Recognition of a glycogen-binding domain protein by a nanobody

A tyrosine, followed along its strand by a tryptophan and a methionine, marked the modeled binding site on the target, an AMP-activated protein kinase glycogen-binding domain-containing protein. Acidic loops and a second tyrosine also contributed to the site. The binder was a 114-residue nanobody.

Target sequence: MDKTNKQKNKRRKITFTLEDIEAKEVHLVGNFNDWNVGAHPMKNVGNGKWRKQLALPTGKYEYKFMVDGYWMVDPANEQTCPNCFGTYNSIVSLIV

Starting binder: QVQLVESGGGLVQVGGSLRLSCVVSGSVSRLSEMGWYRQAPGKRREMVADINDDDKPLYAGSVKGRFTISRDNAKKTSYLQMNNVKPEDTGVYYCRLVLPRTYWGQGTQVTVSS

Structure prediction before any mutation:
Amino acid sequence: MDKTNKQKNKRRKITFTLEDIEAKEVHLVGNFNDWNVGAHPMKNVGNGKWRKQLALPTGKYEYKFMVDGYWMVDPANEQTCPNCFGTYNSIVSLIV
Amino acid sequence: QVQLVESGGGLVQVGGSLRLSCVVSGSVSRLSEMGWYRQAPGKRREMVADINDDDKPLYAGSVKGRFTISRDNAKKTSYLQMNNVKPEDTGVYYCRLVLPRTYWGQGTQVTVSS
């Protein structure tokens, strides 16, 4: 196994943050959890800020936030892609 | 080419009202998620309100009950009705539109005088 393959298989820590949100619950939903709303509840860290950290392999990931039933893109991430519902998902790339 | 142009900003007294508009022009067939953000000097740009494809609104806690976001999809325009304004509402207000990329307007100044 060369260093390039070992780096590609490495999991990378990534923190998702949503700010300025007062809500009962916020969920991180994306292809990394098969779009399962209940899989990744975000932690309320106070002052309207929510966080979730994941360890993911290298790759491209699509996601949204679900805020008390309200779906939104990540406002801190300007990269989006279309989805099959005629709306947009946020996209993040984890590379070497 | 997509452009967002905000208008309606200006000077308003504490407790007063102001209505901001954001007109979307260019090659846009339908509106998607839009938002209003604001930035005061020395502070980060913060969310004020968001409106999704179902016209369902979401508000920052600091403006809930005082501000109302809406849009007219036929006119490709988003509105922010600001009521009972406070000094902390002072800042530059930016309109945001989500498409394959995010678009921002150039901003409109709102100044709340005591």

Nothing was measured experimentally; both structures and binding effects were computational predictions. Numbering ran sequentially along each chain, without an antibody scheme. A script chose each mutation and applied it to the parent, the best design so far, which was replaced only when a variant was predicted to surpass it.

(1) The mutation p.Met34Thr altered a residue in CDR1, the first of the binder's complementarity-determining regions, that had no lasting contact with the target. Our calculations indicated that it disfavored complex formation. Threonine made no lasting contact either, so the interface offered no explanation. The methionine may have supported the binder's own fold.

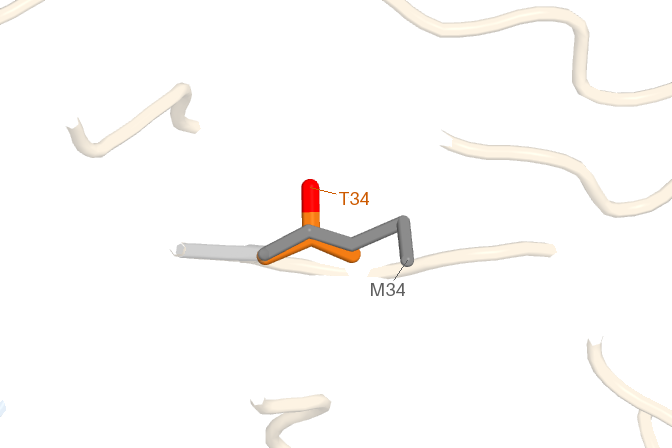
Close-up of p.Met34Thr, with the old side chain gray and the new one orange; target residues, blue in other close-ups, were too distant to draw. Each close-up shows one of several predicted models, with close polar atoms joined by dashes; the text goes by what most predictions agree on, which may be fewer bonds.

(2) Binder Glu33, in CDR1, lay against target Met72 and hydrogen-bonded to the backbone of target Val73. What was modeled here was p.Glu33Tyr, and it appeared to impair binding severely. The variant could not be placed reliably on the target. A bulky, neutral ring was presumably a poor substitute for the carboxylate.

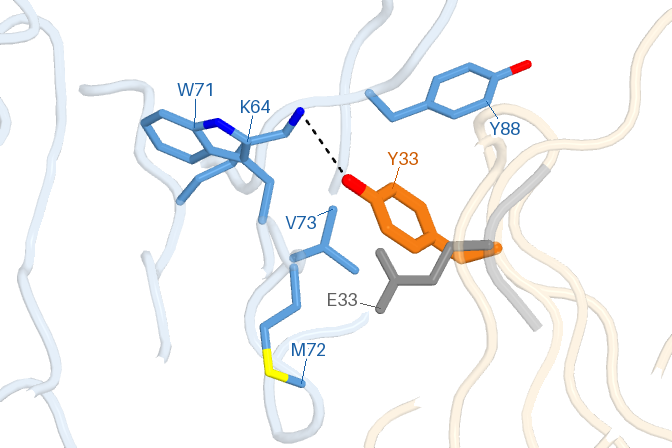
The mutation p.Glu33Tyr with target Lys64, Trp71, Met72, Val73 and Tyr88.

(3) In CDR3, Leu99 rested on target Tyr88 while its backbone hydrogen-bonded to target Thr80. The prediction for p.Leu99Pro in the binder was greatly weakened binding. No dependable bound arrangement emerged. Proline lacks an amide hydrogen and restricts the main chain, either of which could have disrupted the bond to Thr80.

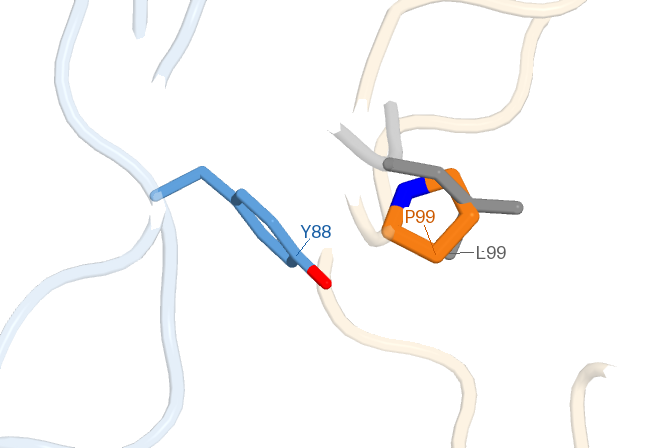
The mutation p.Leu99Pro with target Tyr88.

(4) The mutation p.Glu33Pro replaced the glutamate that contacted target Met72 and the Val73 backbone. When it was introduced, the computed verdict for binding was severe impairment. The geometry of the complex was left uncertain. Proline could not supply the side-chain hydrogen bond and may also have distorted CDR1.

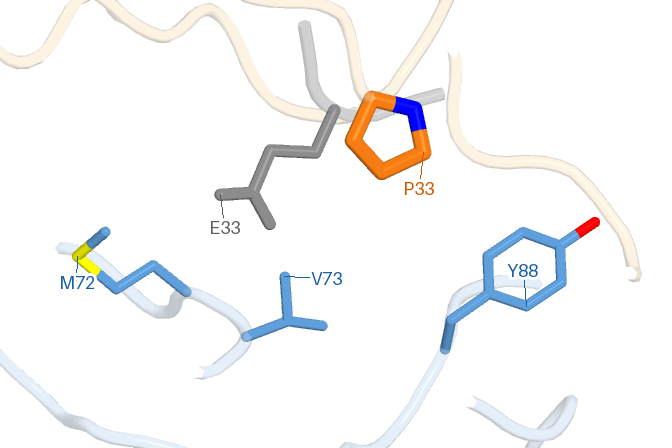
The mutation p.Glu33Pro with target Met72, Val73 and Tyr88.

(5) Binder Asp50, in CDR2, both touched and hydrogen-bonded to target Tyr70. The predicted consequence of p.Asp50Arg was much weaker binding. The model gave no trustworthy placement from which to read contacts. Arginine was perhaps too long for the space, although the effect of size could not be separated from that of reversing the charge.

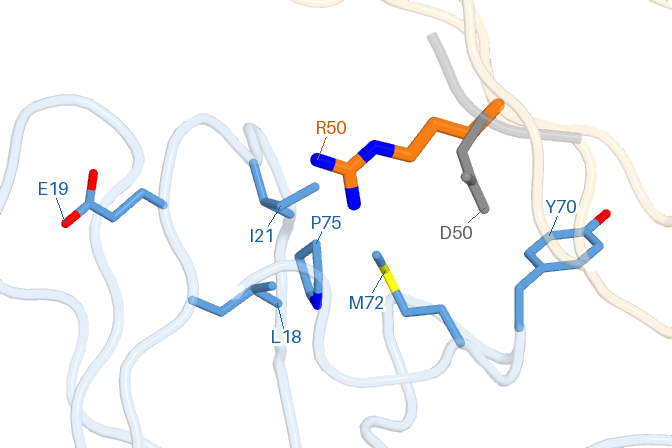
The mutation p.Asp50Arg with target residues including Ile21, Tyr70, Met72 and Pro75.

(6) The mutation p.Leu99Ile substituted an isomer for the leucine that engaged target Thr80 and Tyr88. Our calculations indicated that it disfavored complex formation. Isoleucine still leaned on Tyr88, but the backbone hydrogen bond to Thr80 disappeared. Branching at the β-carbon, next to the main chain, probably made the bonding conformation harder to adopt.

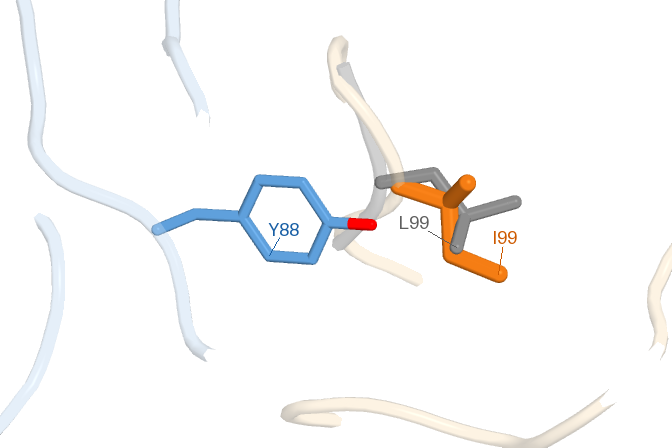
The mutation p.Leu99Ile with target Tyr88.

(7) Leu58 of CDR2 sat among target Ile21, Val67 and Tyr70. The mutation modeled was p.Leu58Ile, and it appeared to enhance binding, making this variant the parent. Isoleucine kept Val67 and Tyr70 and exchanged Ile21 for target Met72. Binder Arg45 gained a salt bridge to target Glu78, while binder Arg44 and Met47 lost bonds to target Asp20. The relocated methyl branch seemed to suit the nonpolar surface around Met72, though the wider rearrangement may have contributed.

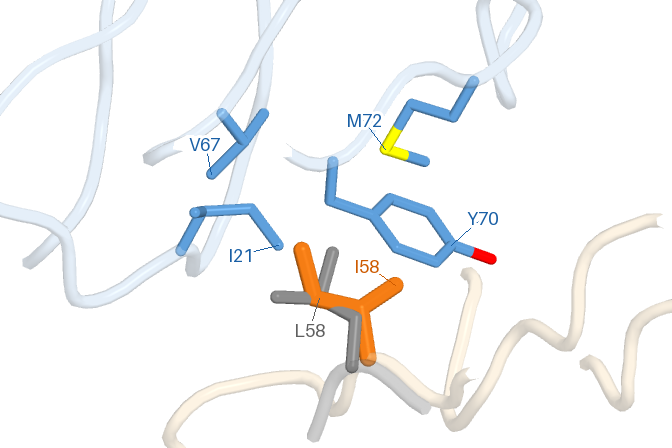
The mutation p.Leu58Ile with target Ile21, Val67, Tyr70 and Met72.

(8) Binder Leu99 offered a nonpolar side chain to target Tyr88 and a backbone hydrogen bond to target Thr80. A polar substitution, p.Leu99Gln in the binder, was predicted to leave binding about as it was. Glutamine preserved the backbone bond and hydrogen-bonded to Tyr88, while binder Arg45 lost its salt bridge. Main-chain geometry apparently mattered more here than hydrophobicity. The parent kept leucine.

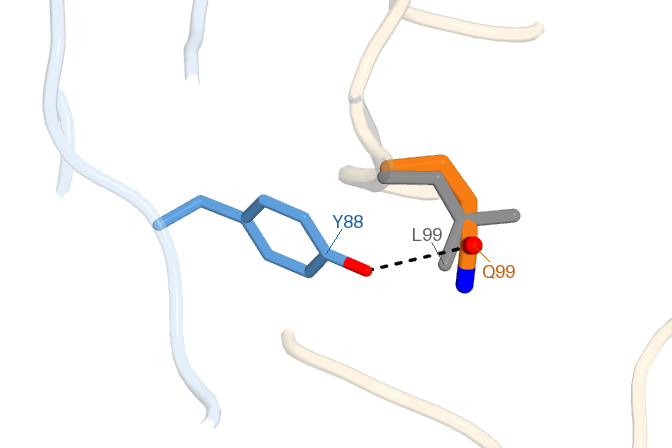
The mutation p.Leu99Gln with target Tyr88.

(9) The mutation p.Glu33Gln neutralized a side chain that lay against target Met72 and Val73 and bonded to the latter's backbone. With it introduced, the predicted verdict for binding was a large impairment. Glutamine retained the hydrogen bond and the Met72 contact, but no longer nestled against Val73. Other links were lost, including one from binder Arg96 to the backbone of target Asp74. So large a penalty for so similar a shape suggested that the negative charge itself mattered.

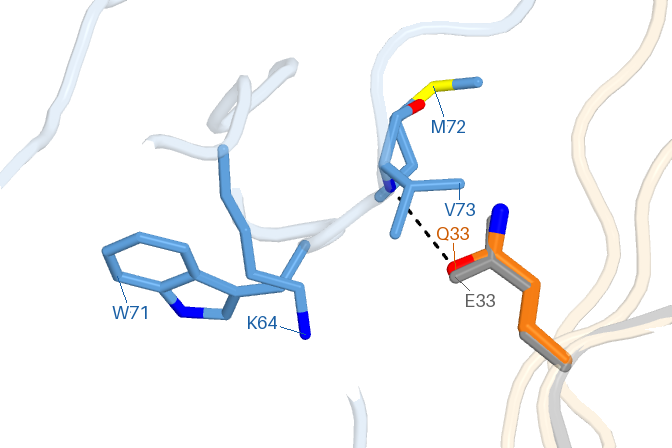
The mutation p.Glu33Gln with target Lys64, Trp71, Met72 and Val73.

(10) In the parent, Asp50 hydrogen-bonded to target Tyr70 through both backbone and side chain. The computed consequence of p.Asp50Val was strengthened binding, and the mutation was carried forward. Valine gave up those bonds and settled against target Met72. Binder Asn52 switched its hydrogen bond from Tyr70 to the backbone of target Trp71, and binder Asp53 formed a salt bridge with target Lys64. A compact hydrocarbon was probably cheaper to bury here than either aspartate or arginine.

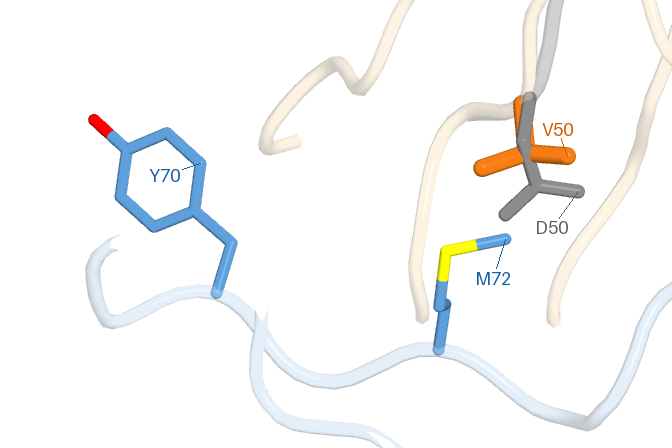
The mutation p.Asp50Val with target Tyr70 and Met72.

(11) The mutation p.Pro100Glu replaced a CDR3 proline that rested on target Tyr88. Our calculations indicated that it favored complex formation, and this variant became the parent. Glutamate only grazed target Thr80, Cys81 and Tyr88. However, binder Arg96 gained a hydrogen bond to the backbone of target Asp74, and the backbone of binder Arg101 gained one to Thr80, although binder Val98 left Tyr88. The benefit was probably indirect, with removal of the proline ring letting the loop settle differently.

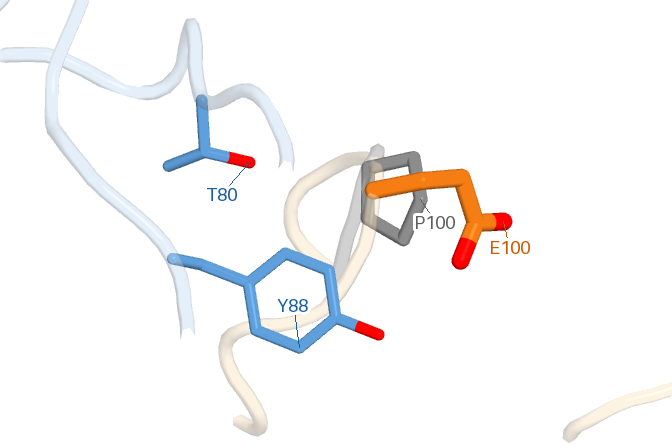
The mutation p.Pro100Glu with target Thr80 and Tyr88.

(12) Binder Leu99 still touched target Tyr88 and bonded through its backbone to target Thr80. What was modeled in this case was p.Leu99Met, and it appeared to leave binding essentially unaffected, so leucine stayed. Methionine reproduced both interactions. Like leucine and glutamine, it is unbranched at the β-carbon, which plausibly explained why it was tolerated.

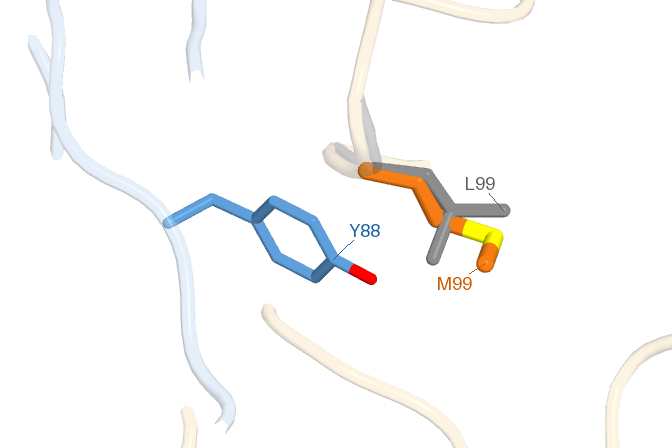
The mutation p.Leu99Met with target Tyr88.

(13) Lys56 of CDR2 lay alongside target Tyr70. An aromatic substitution, p.Lys56Trp in the binder, left predicted binding much as it was and was not retained. Tryptophan met the same tyrosine and found no further partner, suggesting that its larger surface went mostly unused.

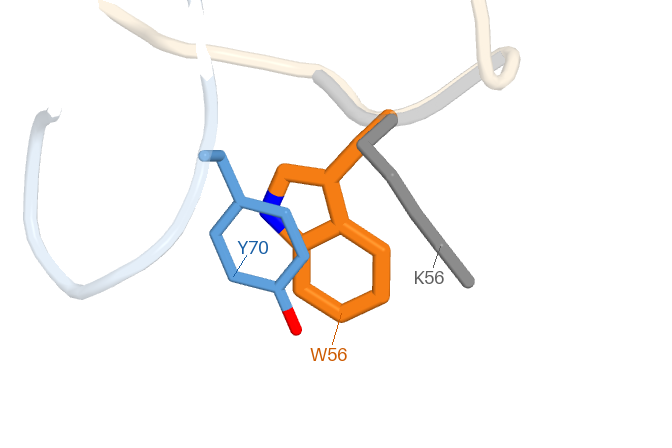
The mutation p.Lys56Trp with target Tyr70.

(14) The mutation p.Ile58Tyr enlarged the side chain seated against target Val67, Tyr70 and Met72. Once it was introduced, the modeled verdict for binding was impairment. Tyrosine still touched Val67 and Met72 and hydrogen-bonded to the backbones of Val67 and Tyr70. Despite some gains elsewhere, binder Asp53 lost its salt bridge to target Lys64, and binder Ser62 lost its bonds to target Asp20. Accommodating the ring may have displaced more useful interactions than it created.

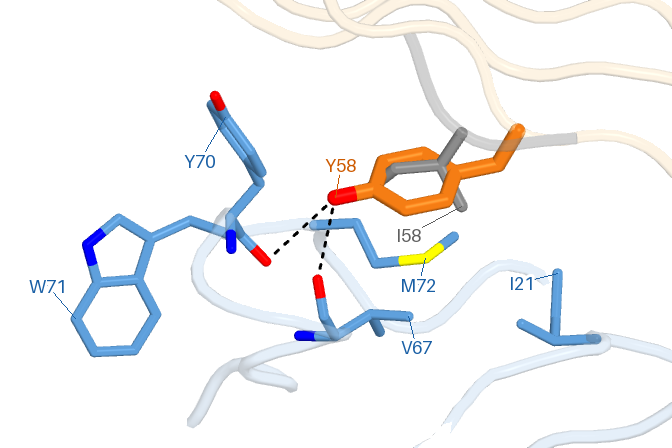
The mutation p.Ile58Tyr with target Ile21, Val67, Tyr70, Trp71 and Met72.

(15) Arg96 of CDR3 hydrogen-bonded to the backbones of target Asp74 and Asn77. The predicted consequence of p.Arg96Tyr was sharply weakened binding. Tyrosine made neither bond and merely brushed target Pro75, while binder Val50 parted from target Met72. A guanidinium group can donate to several carbonyls at once, and its charge likely suited this acidic loop in a way that a phenol could not.

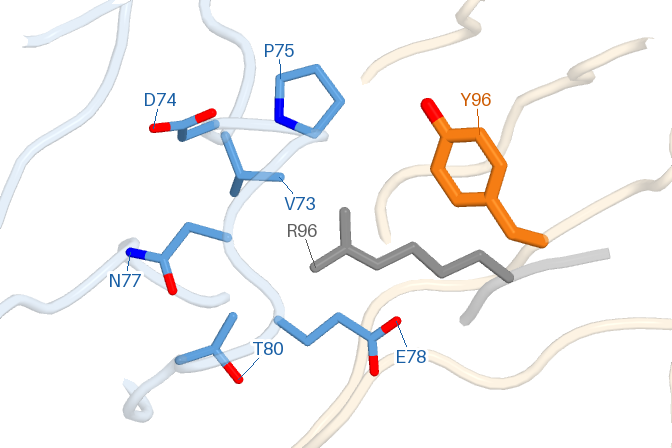
The mutation p.Arg96Tyr with target residues including Asp74, Pro75, Asn77 and Glu78.

(16) The mutation p.Glu33Met put a nonpolar chain in place of the glutamate that touched target Met72 and Val73 and bonded to the Val73 backbone. Our calculations indicated that it strongly disfavored complex formation. Methionine kept both packing contacts but lost the hydrogen bond. As with glutamine, binder Arg96 let go of target Asp74, hinting that the carboxylate helped to position that arginine.

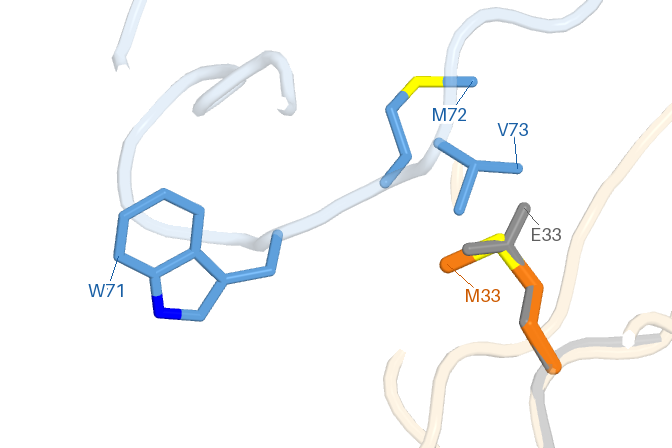
The mutation p.Glu33Met with target Trp71, Met72 and Val73.

(17) Arg30 of CDR1 made only glancing contact with target Gly86 in the parent. The mutation modeled was p.Arg30Leu, and it appeared to have little effect on binding, so the parent stood. Leucine had no persistent partner on the target. The arginine's hydrogen bond to Gly86 in the starting design had already lapsed, so there was presumably little to lose.

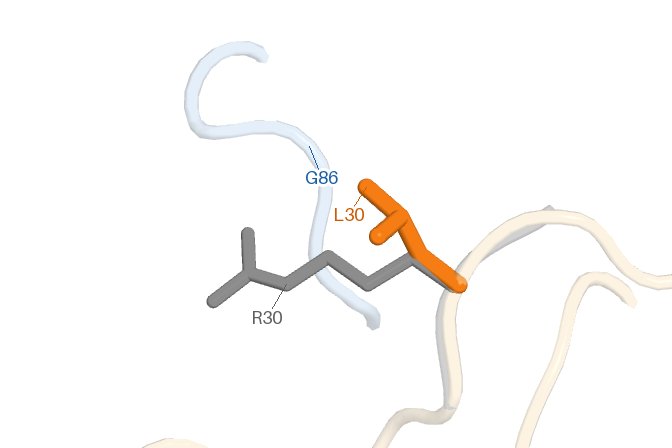
The mutation p.Arg30Leu with target Gly86.

(18) The mutation p.Lys56His changed the lysine lying against target Tyr70. On its introduction, the computed verdict for binding was no appreciable change, and lysine was kept. Histidine maintained the contact and added a hydrogen bond to Tyr70, while binder Ile58 lost touch with target Val67, among other shifts. The gains and losses may have canceled, or the new bond may simply have replaced one to water.

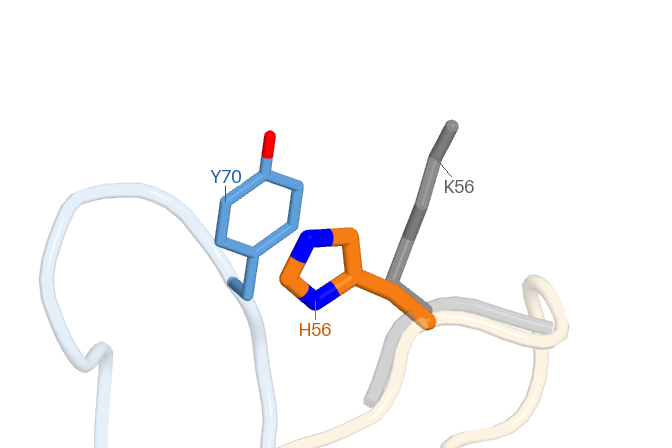
The mutation p.Lys56His with target Tyr70.

(19) Thr102 of CDR3 rested against target Glu78 and hydrogen-bonded to its backbone. The predicted consequence of p.Thr102Ile was weakened binding. Isoleucine touched Glu78 and target Thr80 but had no hydroxyl with which to keep the bond. A backbone link to Thr80 also passed from binder Arg101 to binder Glu100. The added nonpolar contact apparently did not repay the lost polar one.

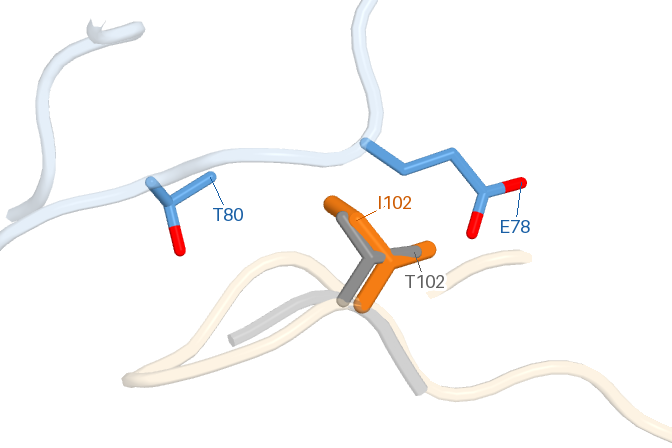
The mutation p.Thr102Ile with target Glu78 and Thr80.

The best design overall combined p.Leu58Ile, p.Asp50Val and p.Pro100Glu. It was predicted to bind far better than the starting nanobody, and its interface was modeled with confidence.

Final binder: QVQLVESGGGLVQVGGSLRLSCVVSGSVSRLSEMGWYRQAPGKRREMVAVINDDDKPIYAGSVKGRFTISRDNAKKTSYLQMNNVKPEDTGVYYCRLVLERTYWGQGTQVTVSS

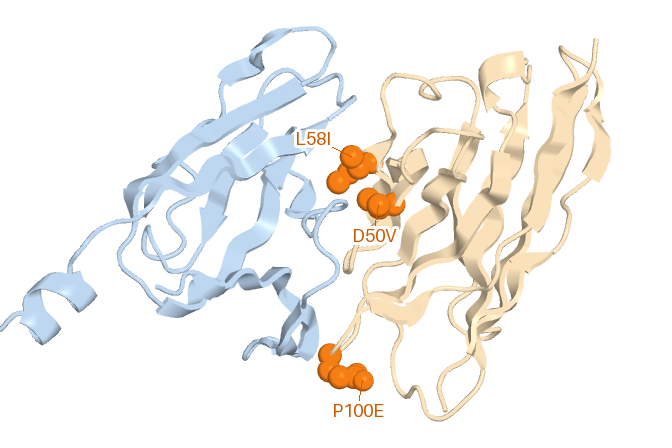
The whole final complex, with the target pale blue, the binder pale orange and the side chains that differed from the start as orange spheres.

The predictions favored a binder that met the target's Val67, Tyr70 and Met72 surface with compact aliphatic side chains, valine at position 50 and isoleucine at 58. They disfavored arginine at 50 and tyrosine at 58. Beside this patch, they favored polar groups matched to the target's backbone: binder Glu33 for Val73, binder Arg96 for Asp74 and Asn77, and binder Thr102 for Glu78. Every replacement tried at 33 or 96 carried a large predicted cost, even the closely similar glutamine at 33.

Along target Thr80 and Tyr88, the predictions favored a CDR3 whose main chain could form hydrogen bonds. Leucine, methionine or glutamine served at binder position 99, where proline and isoleucine were best avoided, and glutamate was preferred to proline at 100. Binder positions 30 and 56 tolerated the substitutions tried but offered no predicted gain.